The target is a type II toxin-antitoxin system RelE/ParE family toxin from a Deltaproteobacteria bacterium.

Target sequence: MRRYVLGPHFVRDFRALEALMSPADMETFDALLAAIVRDPESPQRVPSFYDPIRPSWLRRADPFLVHYAFNAERDEVAFLNLFRRR

Starting nanobody, numbered sequentially along the chain: QVQLQESGGGLVQAGGSLRLSCAASGSILLITIMGWYRQAPGKQRELVAAISSSGTTKYANSVKGRFTISRDNAANTVYLQMNSLKPEDTAVYYCNVRAYTTEALASYYWGQGTQVTVSS

Folding the sequences together gives this model.
Amino acid sequence: MRRYVLGPHFVRDFRALEALMSPADMETFDALLAAIVRDPESPQRVPSFYDPIRPSWLRRADPFLVHYAFNAERDEVAFLNLFRRR
Amino acid sequence: QVQLQESGGGLVQAGGSLRLSCAASGSILLITIMGWYRQAPGKQRELVAAISSSGTTKYANSVKGRFTISRDNAANTVYLQMNSLKPEDTAVYYCNVRAYTTEALASYYWGQGTQVTVSS
């Protein structure tokens, strides 16, 4: 499995949103993280433009939007932020 | 790899109290759910209580009002305060966590168990 890390803002975002997650939401969340780790360069990703120098990406599986970076030289995914629509 | 260290079990008279603890250590990135299960001889393992990282709790009907689950996220530790113990609470109590680690996405990990014996 490709290496990954959970950033401190991602962990705080998860803890803030967990109370609102149904069991189906948790399955969607787990699947989205797995999909990013498996294929961080998926054409389904969208540039975040959060930092114009350090590229980062967004992937969506409703109700979740995940902000991440991929270091191709280290083959490592860094999860940066988690958002829930509404 | 996740190691779970359980403590606090033992022998107690009916009506008494015990407090179980379980500390998780290892390559942990995030623990989502922590909980306690129990298994009496000849019976299936059953959920006693669970707690999410945000503090949401769930209890088996047989322990509601008597047992309280809590967790310390900074210490990766879960507790079970068991009051008004009955002989039917006699079982091996197992700690269980759902965690993301450096080696795996969300997986379940189990402790070795701690014996609780309630004498009449």

All structures and binding outcomes here are computational predictions, and none has been measured.

## Trial 1: Leu29

We begin in the binder's CDR1. With isoleucine in place of Leu29, predicted binding is worse. Either side chain rests against Tyr4 and Leu6 on a target strand, so the contacts don't explain the loss. The starting design remains the current lead.

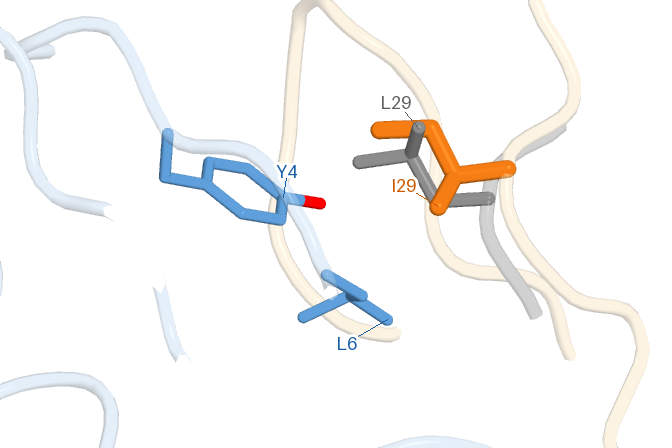
Isoleucine in place of Leu29 near target Tyr4 and Leu6, with the old side chain gray, the new one orange and target residues blue. These views use one predicted model apiece and draw its polar contacts as dashes; a bond that most other predictions lack is treated as absent in the text.

## Trial 2: Tyr100 and Ala104

In CDR3, arginine in place of Tyr100 with glycine in place of Ala104 sharply reduces predicted affinity. Tyr100 lies against the target's Tyr4, Phe29 and Leu33 and hydrogen-bonds to its Asp30, while Ala104 makes a backbone hydrogen bond to Tyr4. The variant cannot be placed reliably on the target. Arginine may suit that greasy patch poorly, but glycine could also loosen the loop.

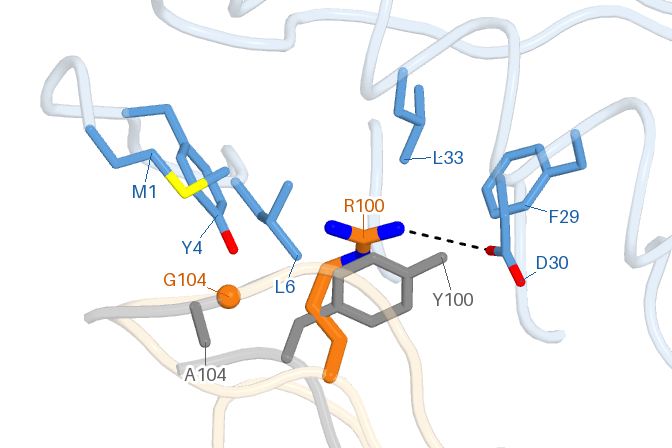
Arginine at 100 and glycine at 104, with target Tyr4, Phe29, Asp30 and Leu33.

## Trial 3: Leu29 and Glu103

Glutamate in place of Leu29, plus tryptophan in place of CDR3's Glu103, yields a binder predicted to roughly match the current lead. Glu29 leaves the target's Tyr4, lies along Val5 and Leu6, and hydrogen-bonds to the Leu6 backbone. Residue 103 only grazes target Met1 either way. Elsewhere, binder Ser54 adds a hydrogen bond to target Glu18, and binder Asn73 meets target Arg15. The new contacts bring no net gain, and we keep neither change.

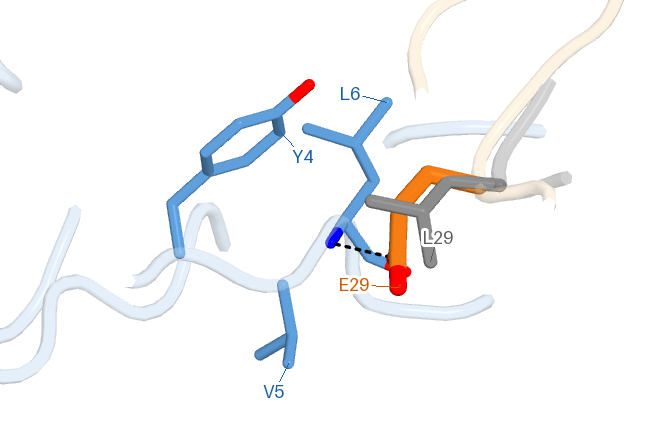
Glutamate in place of Leu29, with target Tyr4, Val5 and Leu6.

## Trial 4: Thr32 and Ser54

If we put valine in place of Thr32 in CDR1 and phenylalanine in place of Ser54 in CDR2, predicted binding goes down steeply. Valine keeps threonine's contact with Phe14 on a target helix, but has no hydroxyl. Phe54 reaches the target's Ala19, and the backbone hydrogen bond from Ser54 to target Glu18 disappears. Losing polar character beside that glutamate may be costly, though we cannot separate the changes.

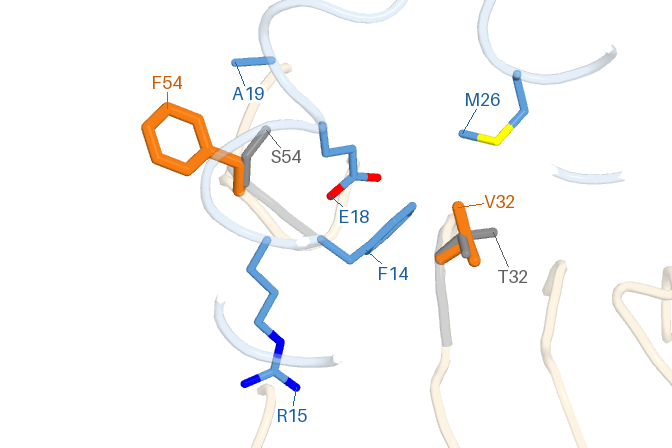
Valine at 32 and phenylalanine at 54, with target Phe14, Glu18 and Ala19.

## Trial 5: Thr32 and Ser54

With isoleucine in place of Thr32 and aspartate in place of Ser54, binding is expected to be greatly reduced. The original residues touch the target's Phe14 and Glu18, respectively, but the variant has no dependable bound structure. Isoleucine could crowd the helix, or aspartate could repel Glu18.

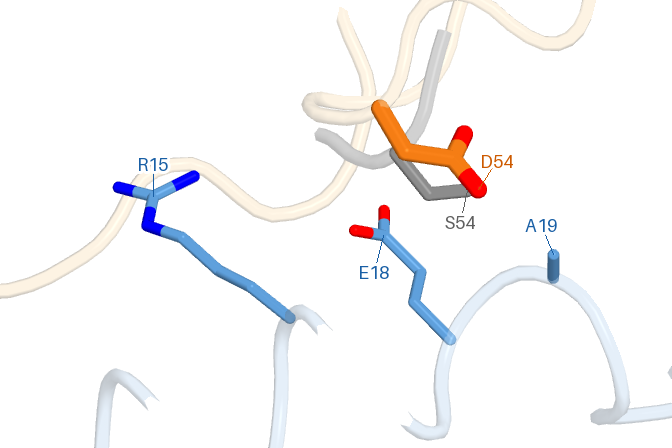
Aspartate in place of Ser54, with target Arg15, Glu18 and Ala19.

## Trial 6: Tyr100 and Thr102

Now CDR3 gets serine in place of both Tyr100 and Thr102. What follows for predicted binding is severe impairment, and the binder's placement becomes uncertain. Thr102 merely brushes the target's Met1, so the likelier cause is losing the ring that covers its Tyr4, Phe29 and Leu33.

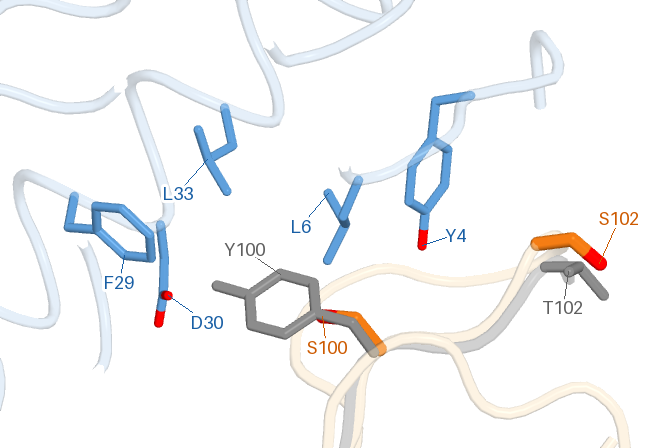
Serines at 100 and 102, with target Tyr4, Phe29, Asp30 and Leu33.

## Trial 7: Tyr100

With glutamine in place of Tyr100, predicted binding is far worse, again without a trustworthy complex. This time the position is tested alone. Glutamine could in principle hydrogen-bond to the target's Asp30, so I infer that what it lacks is tyrosine's broad nonpolar face.

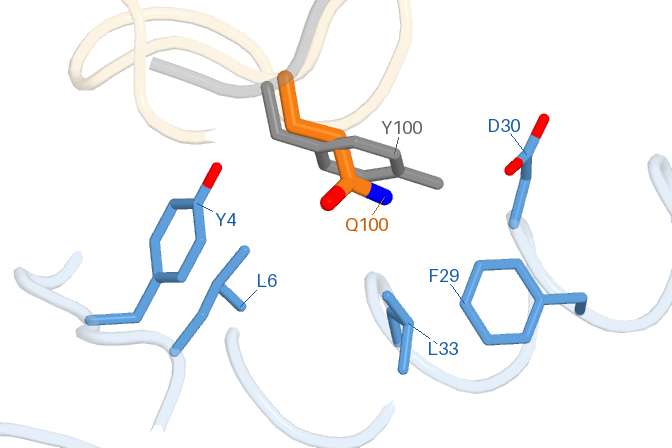
Glutamine in place of Tyr100, with target Tyr4, Phe29, Asp30 and Leu33.

## Trial 8: Thr32 and Ala106

Alanine in place of Thr32, with leucine in place of CDR3's Ala106, lowers predicted affinity. Ala32 still touches the target's Phe14, Leu106 presses on the Asp30 that alanine hardly reached, and binder Ser53 gains contact with target Arg15. The cost could come from removing a hydroxyl or from setting a greasy group against a charge.

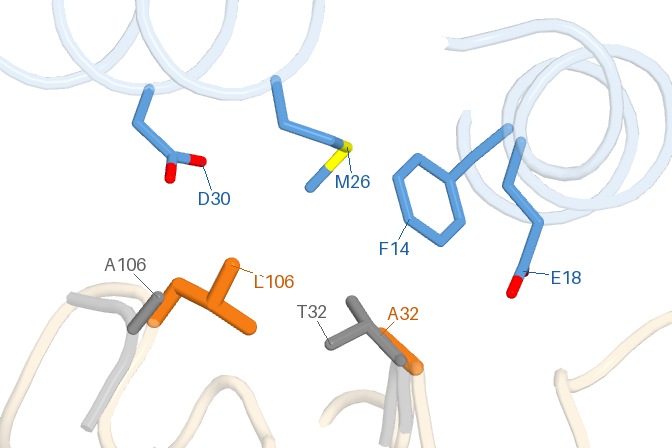
Alanine at 32 and leucine at 106, with target Phe14, Glu18, Met26 and Asp30.

## Trial 9: Tyr100 and Ala104

Alanine in place of Tyr100 and histidine in place of Ala104 yield a much looser binder in the prediction. No credible arrangement emerges, so we cannot tell whether residue 104 keeps its backbone bond to target Tyr4. The result fits a need for the ring at 100, though histidine may contribute.

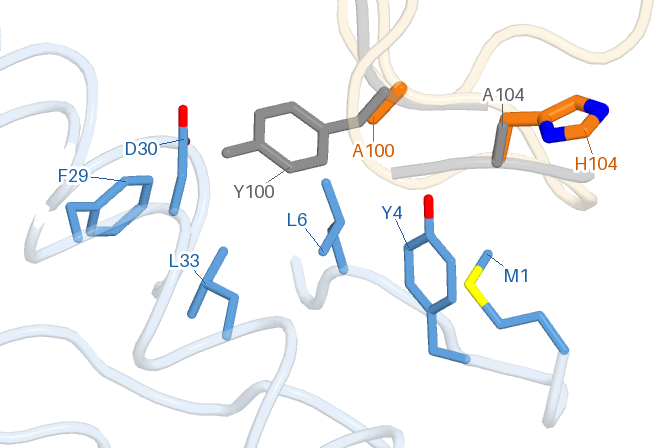
Alanine at 100 and histidine at 104, with target Met1, Tyr4, Phe29 and Leu33.

## Trial 10: Ala106

If we put asparagine in place of Ala106, computed binding stays about flat. Where alanine scarcely reaches the target's Asp30, asparagine lies against it and forms a hydrogen bond. That bond may only repay the cost of displacing water, and we leave the change behind.

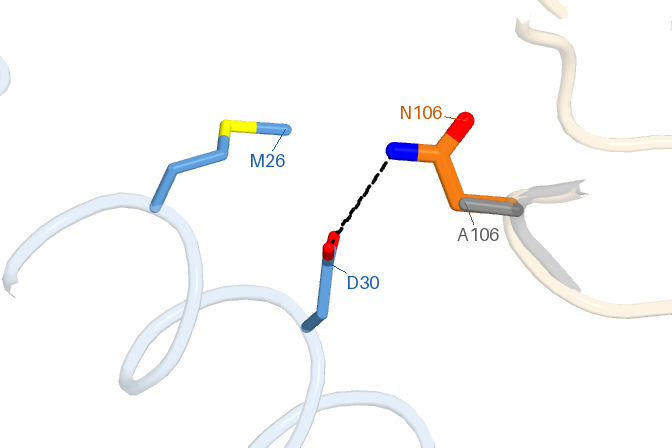
Asparagine in place of Ala106, with target Met26 and Asp30.

## Trial 11: Ser54 and Arg98

With aspartate in place of Ser54 and lysine in place of CDR3's Arg98, predicted binding is roughly maintained. Asp54 keeps the backbone hydrogen bond to target Glu18, despite bringing like charges together. Lysine preserves arginine's salt bridge to target Asp30 but loses its contact with Met26. Since aspartate is tolerated here, Ile32 becomes the likelier culprit in trial 5. The starting design is still the current lead.

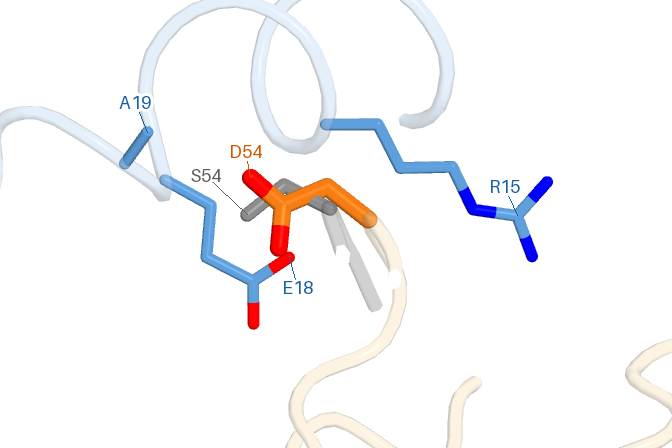
Aspartate in place of Ser54, with target Arg15, Glu18 and Ala19.

## Trial 12: Ala104

Next comes leucine in place of Ala104, and what follows is weaker predicted binding. The backbone hydrogen bond to target Tyr4 survives, and the larger side chain finds no new partner. The contacts offer no clear reason for the drop.

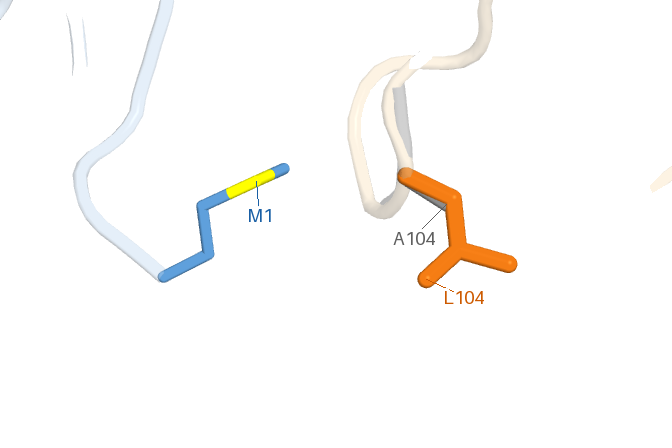
Leucine in place of Ala104, with target Met1.

## Trial 13: Ser52

With phenylalanine in place of Ser52 in CDR2, predicted binding is better. Serine hardly reaches the target's Glu18, whereas the ring lies across Glu18 and Ala19, plausibly covering unused helix surface.

The neighbors shift too. Binder Leu30 trades target Phe14 for Val11, while binder Ser53 and Thr56 meet target Arg15 and Ala19, respectively. Binder Leu29 lets go of target Leu6, and Ser54 loses its backbone bond to Glu18. This design becomes the current lead.

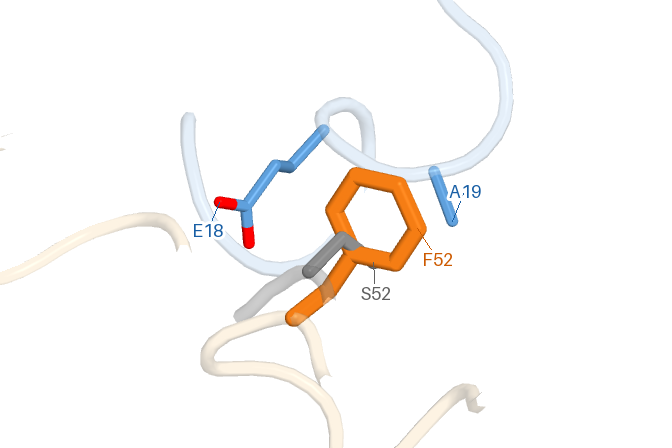
Phenylalanine in place of Ser52, with target Glu18 and Ala19.

## Trial 14: Phe52

Tryptophan in place of Phe52 is predicted to reduce affinity. The larger ring stays on the target's Glu18 but loses Ala19, suggesting that it sits less well in these surroundings. We keep phenylalanine.

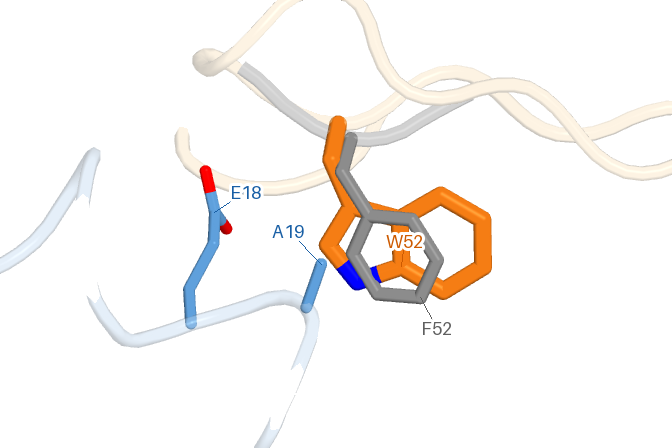
Tryptophan in place of Phe52, with target Glu18 and Ala19.

## Trial 15: Thr32 and Phe52

Serine in place of Thr32, together with tryptophan in place of Phe52, yields a tighter predicted binder. Ser32 keeps the contact with target Phe14 and adds a hydrogen bond to Glu18, and Trp52 covers both Glu18 and Ala19. Binder Ile33 gains a backbone hydrogen bond to Glu18 and Leu30 returns to Phe14, although Tyr100 leaves target Tyr4.

Tryptophan alone was a setback, so serine makes the difference here. Shedding threonine's methyl group may let the loop settle closer. Both changes enter the current lead.

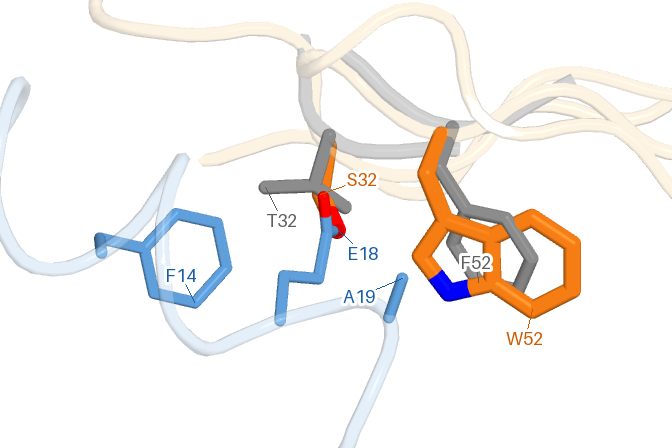
Serine at 32 and tryptophan at 52, with target Phe14, Glu18 and Ala19.

## Trial 16: Ser32 and Tyr100

If we put threonine in place of Ser32 and glutamine in place of Tyr100, predicted binding falls sharply, leaving no reliable model of the complex. We give up the serine that bonds to target Glu18 and the ring that now rests on target Leu6 and Leu33. Earlier trials count against each change, so both probably contribute.

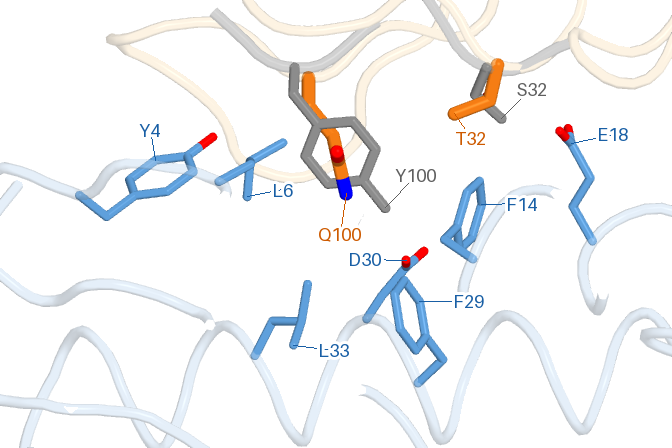
Threonine at 32 and glutamine at 100, with target Leu6, Phe14, Glu18 and Leu33.

## Trial 17: Leu30

With isoleucine in place of Leu30 in CDR1, binding is expected to be much reduced. The side chain still touches the target's Leu6 and Phe14, but binder Ile33 and Ser53 lose their hydrogen bonds to target Glu18. Branching nearer the backbone may shift the loops enough to disturb that network.

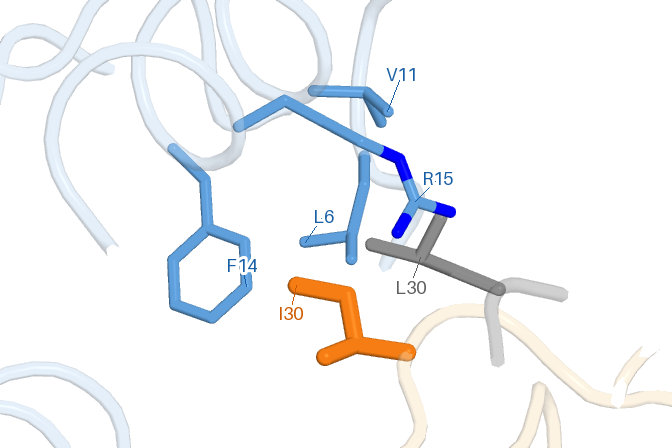
Isoleucine in place of Leu30, with target Leu6, Val11, Phe14 and Arg15.

## Trial 18: Trp52 and Tyr100

The binder receives phenylalanine in place of both Trp52 and Tyr100. What follows for predicted binding is enhancement. Phe52 holds the same target residues, Glu18 and Ala19. Phe100 keeps the target's Leu6 and Leu33 and adds Tyr4 and Phe14, perhaps settling deeper without a hydroxyl. Either change could carry the gain, and we keep both.

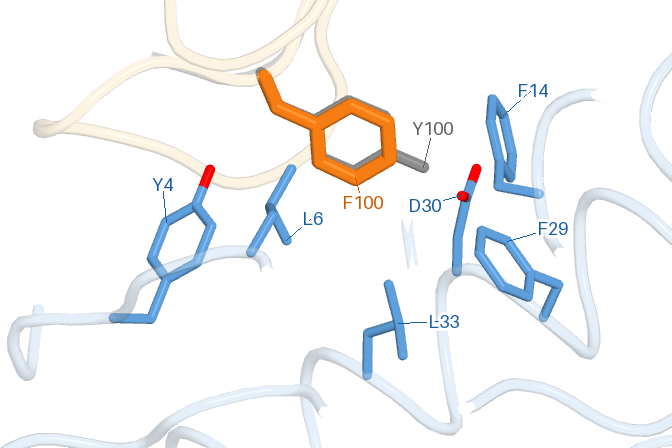
Phenylalanine in place of Tyr100, with target Tyr4, Leu6, Phe14 and Leu33.

## What the target wants

That last design is the best overall. It differs from the start by Ser32, Phe52 and Phe100, and is predicted to bind far better, with a confidently modelled interface.

Final sequence: QVQLQESGGGLVQAGGSLRLSCAASGSILLISIMGWYRQAPGKQRELVAAIFSSGTTKYANSVKGRFTISRDNAANTVYLQMNSLKPEDTAVYYCNVRAFTTEALASYYWGQGTQVTVSS

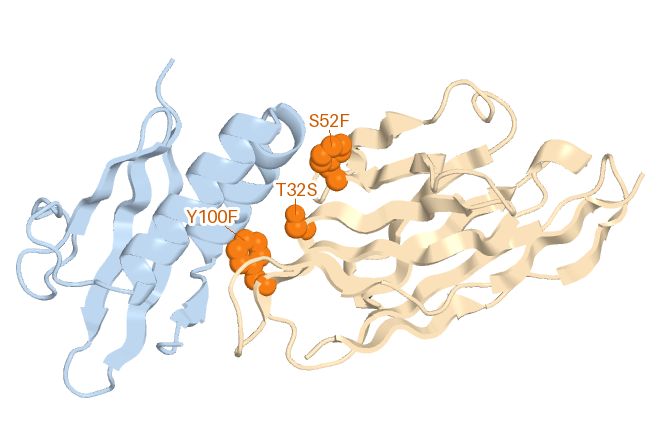
The final complex, with the target pale blue, the binder pale orange and side chains that differ from the start as orange spheres.

The predictions favor an aromatic ring at binder position 100, facing the target's Tyr4, Leu6, Phe14 and Leu33, with binder Leu29, Leu30 and Leu105 extending the nonpolar contact. Around target Glu18, they favor a small hydroxyl side chain at 32, hydrogen bonds from binder Ser53 and the Ile33 backbone, and a ring at 52 that also reaches Ala19.

The favored design also keeps a positive charge at 98 for target Asp30, and backbone hydrogen bonds from Thr101 and Ala104 to target Tyr4.

The predictions argue against nonaromatic residues at 100, isoleucine at 29 or 30, and leucine at 104. They also disfavor nonpolar residues at 32, though those were tried only alongside other changes.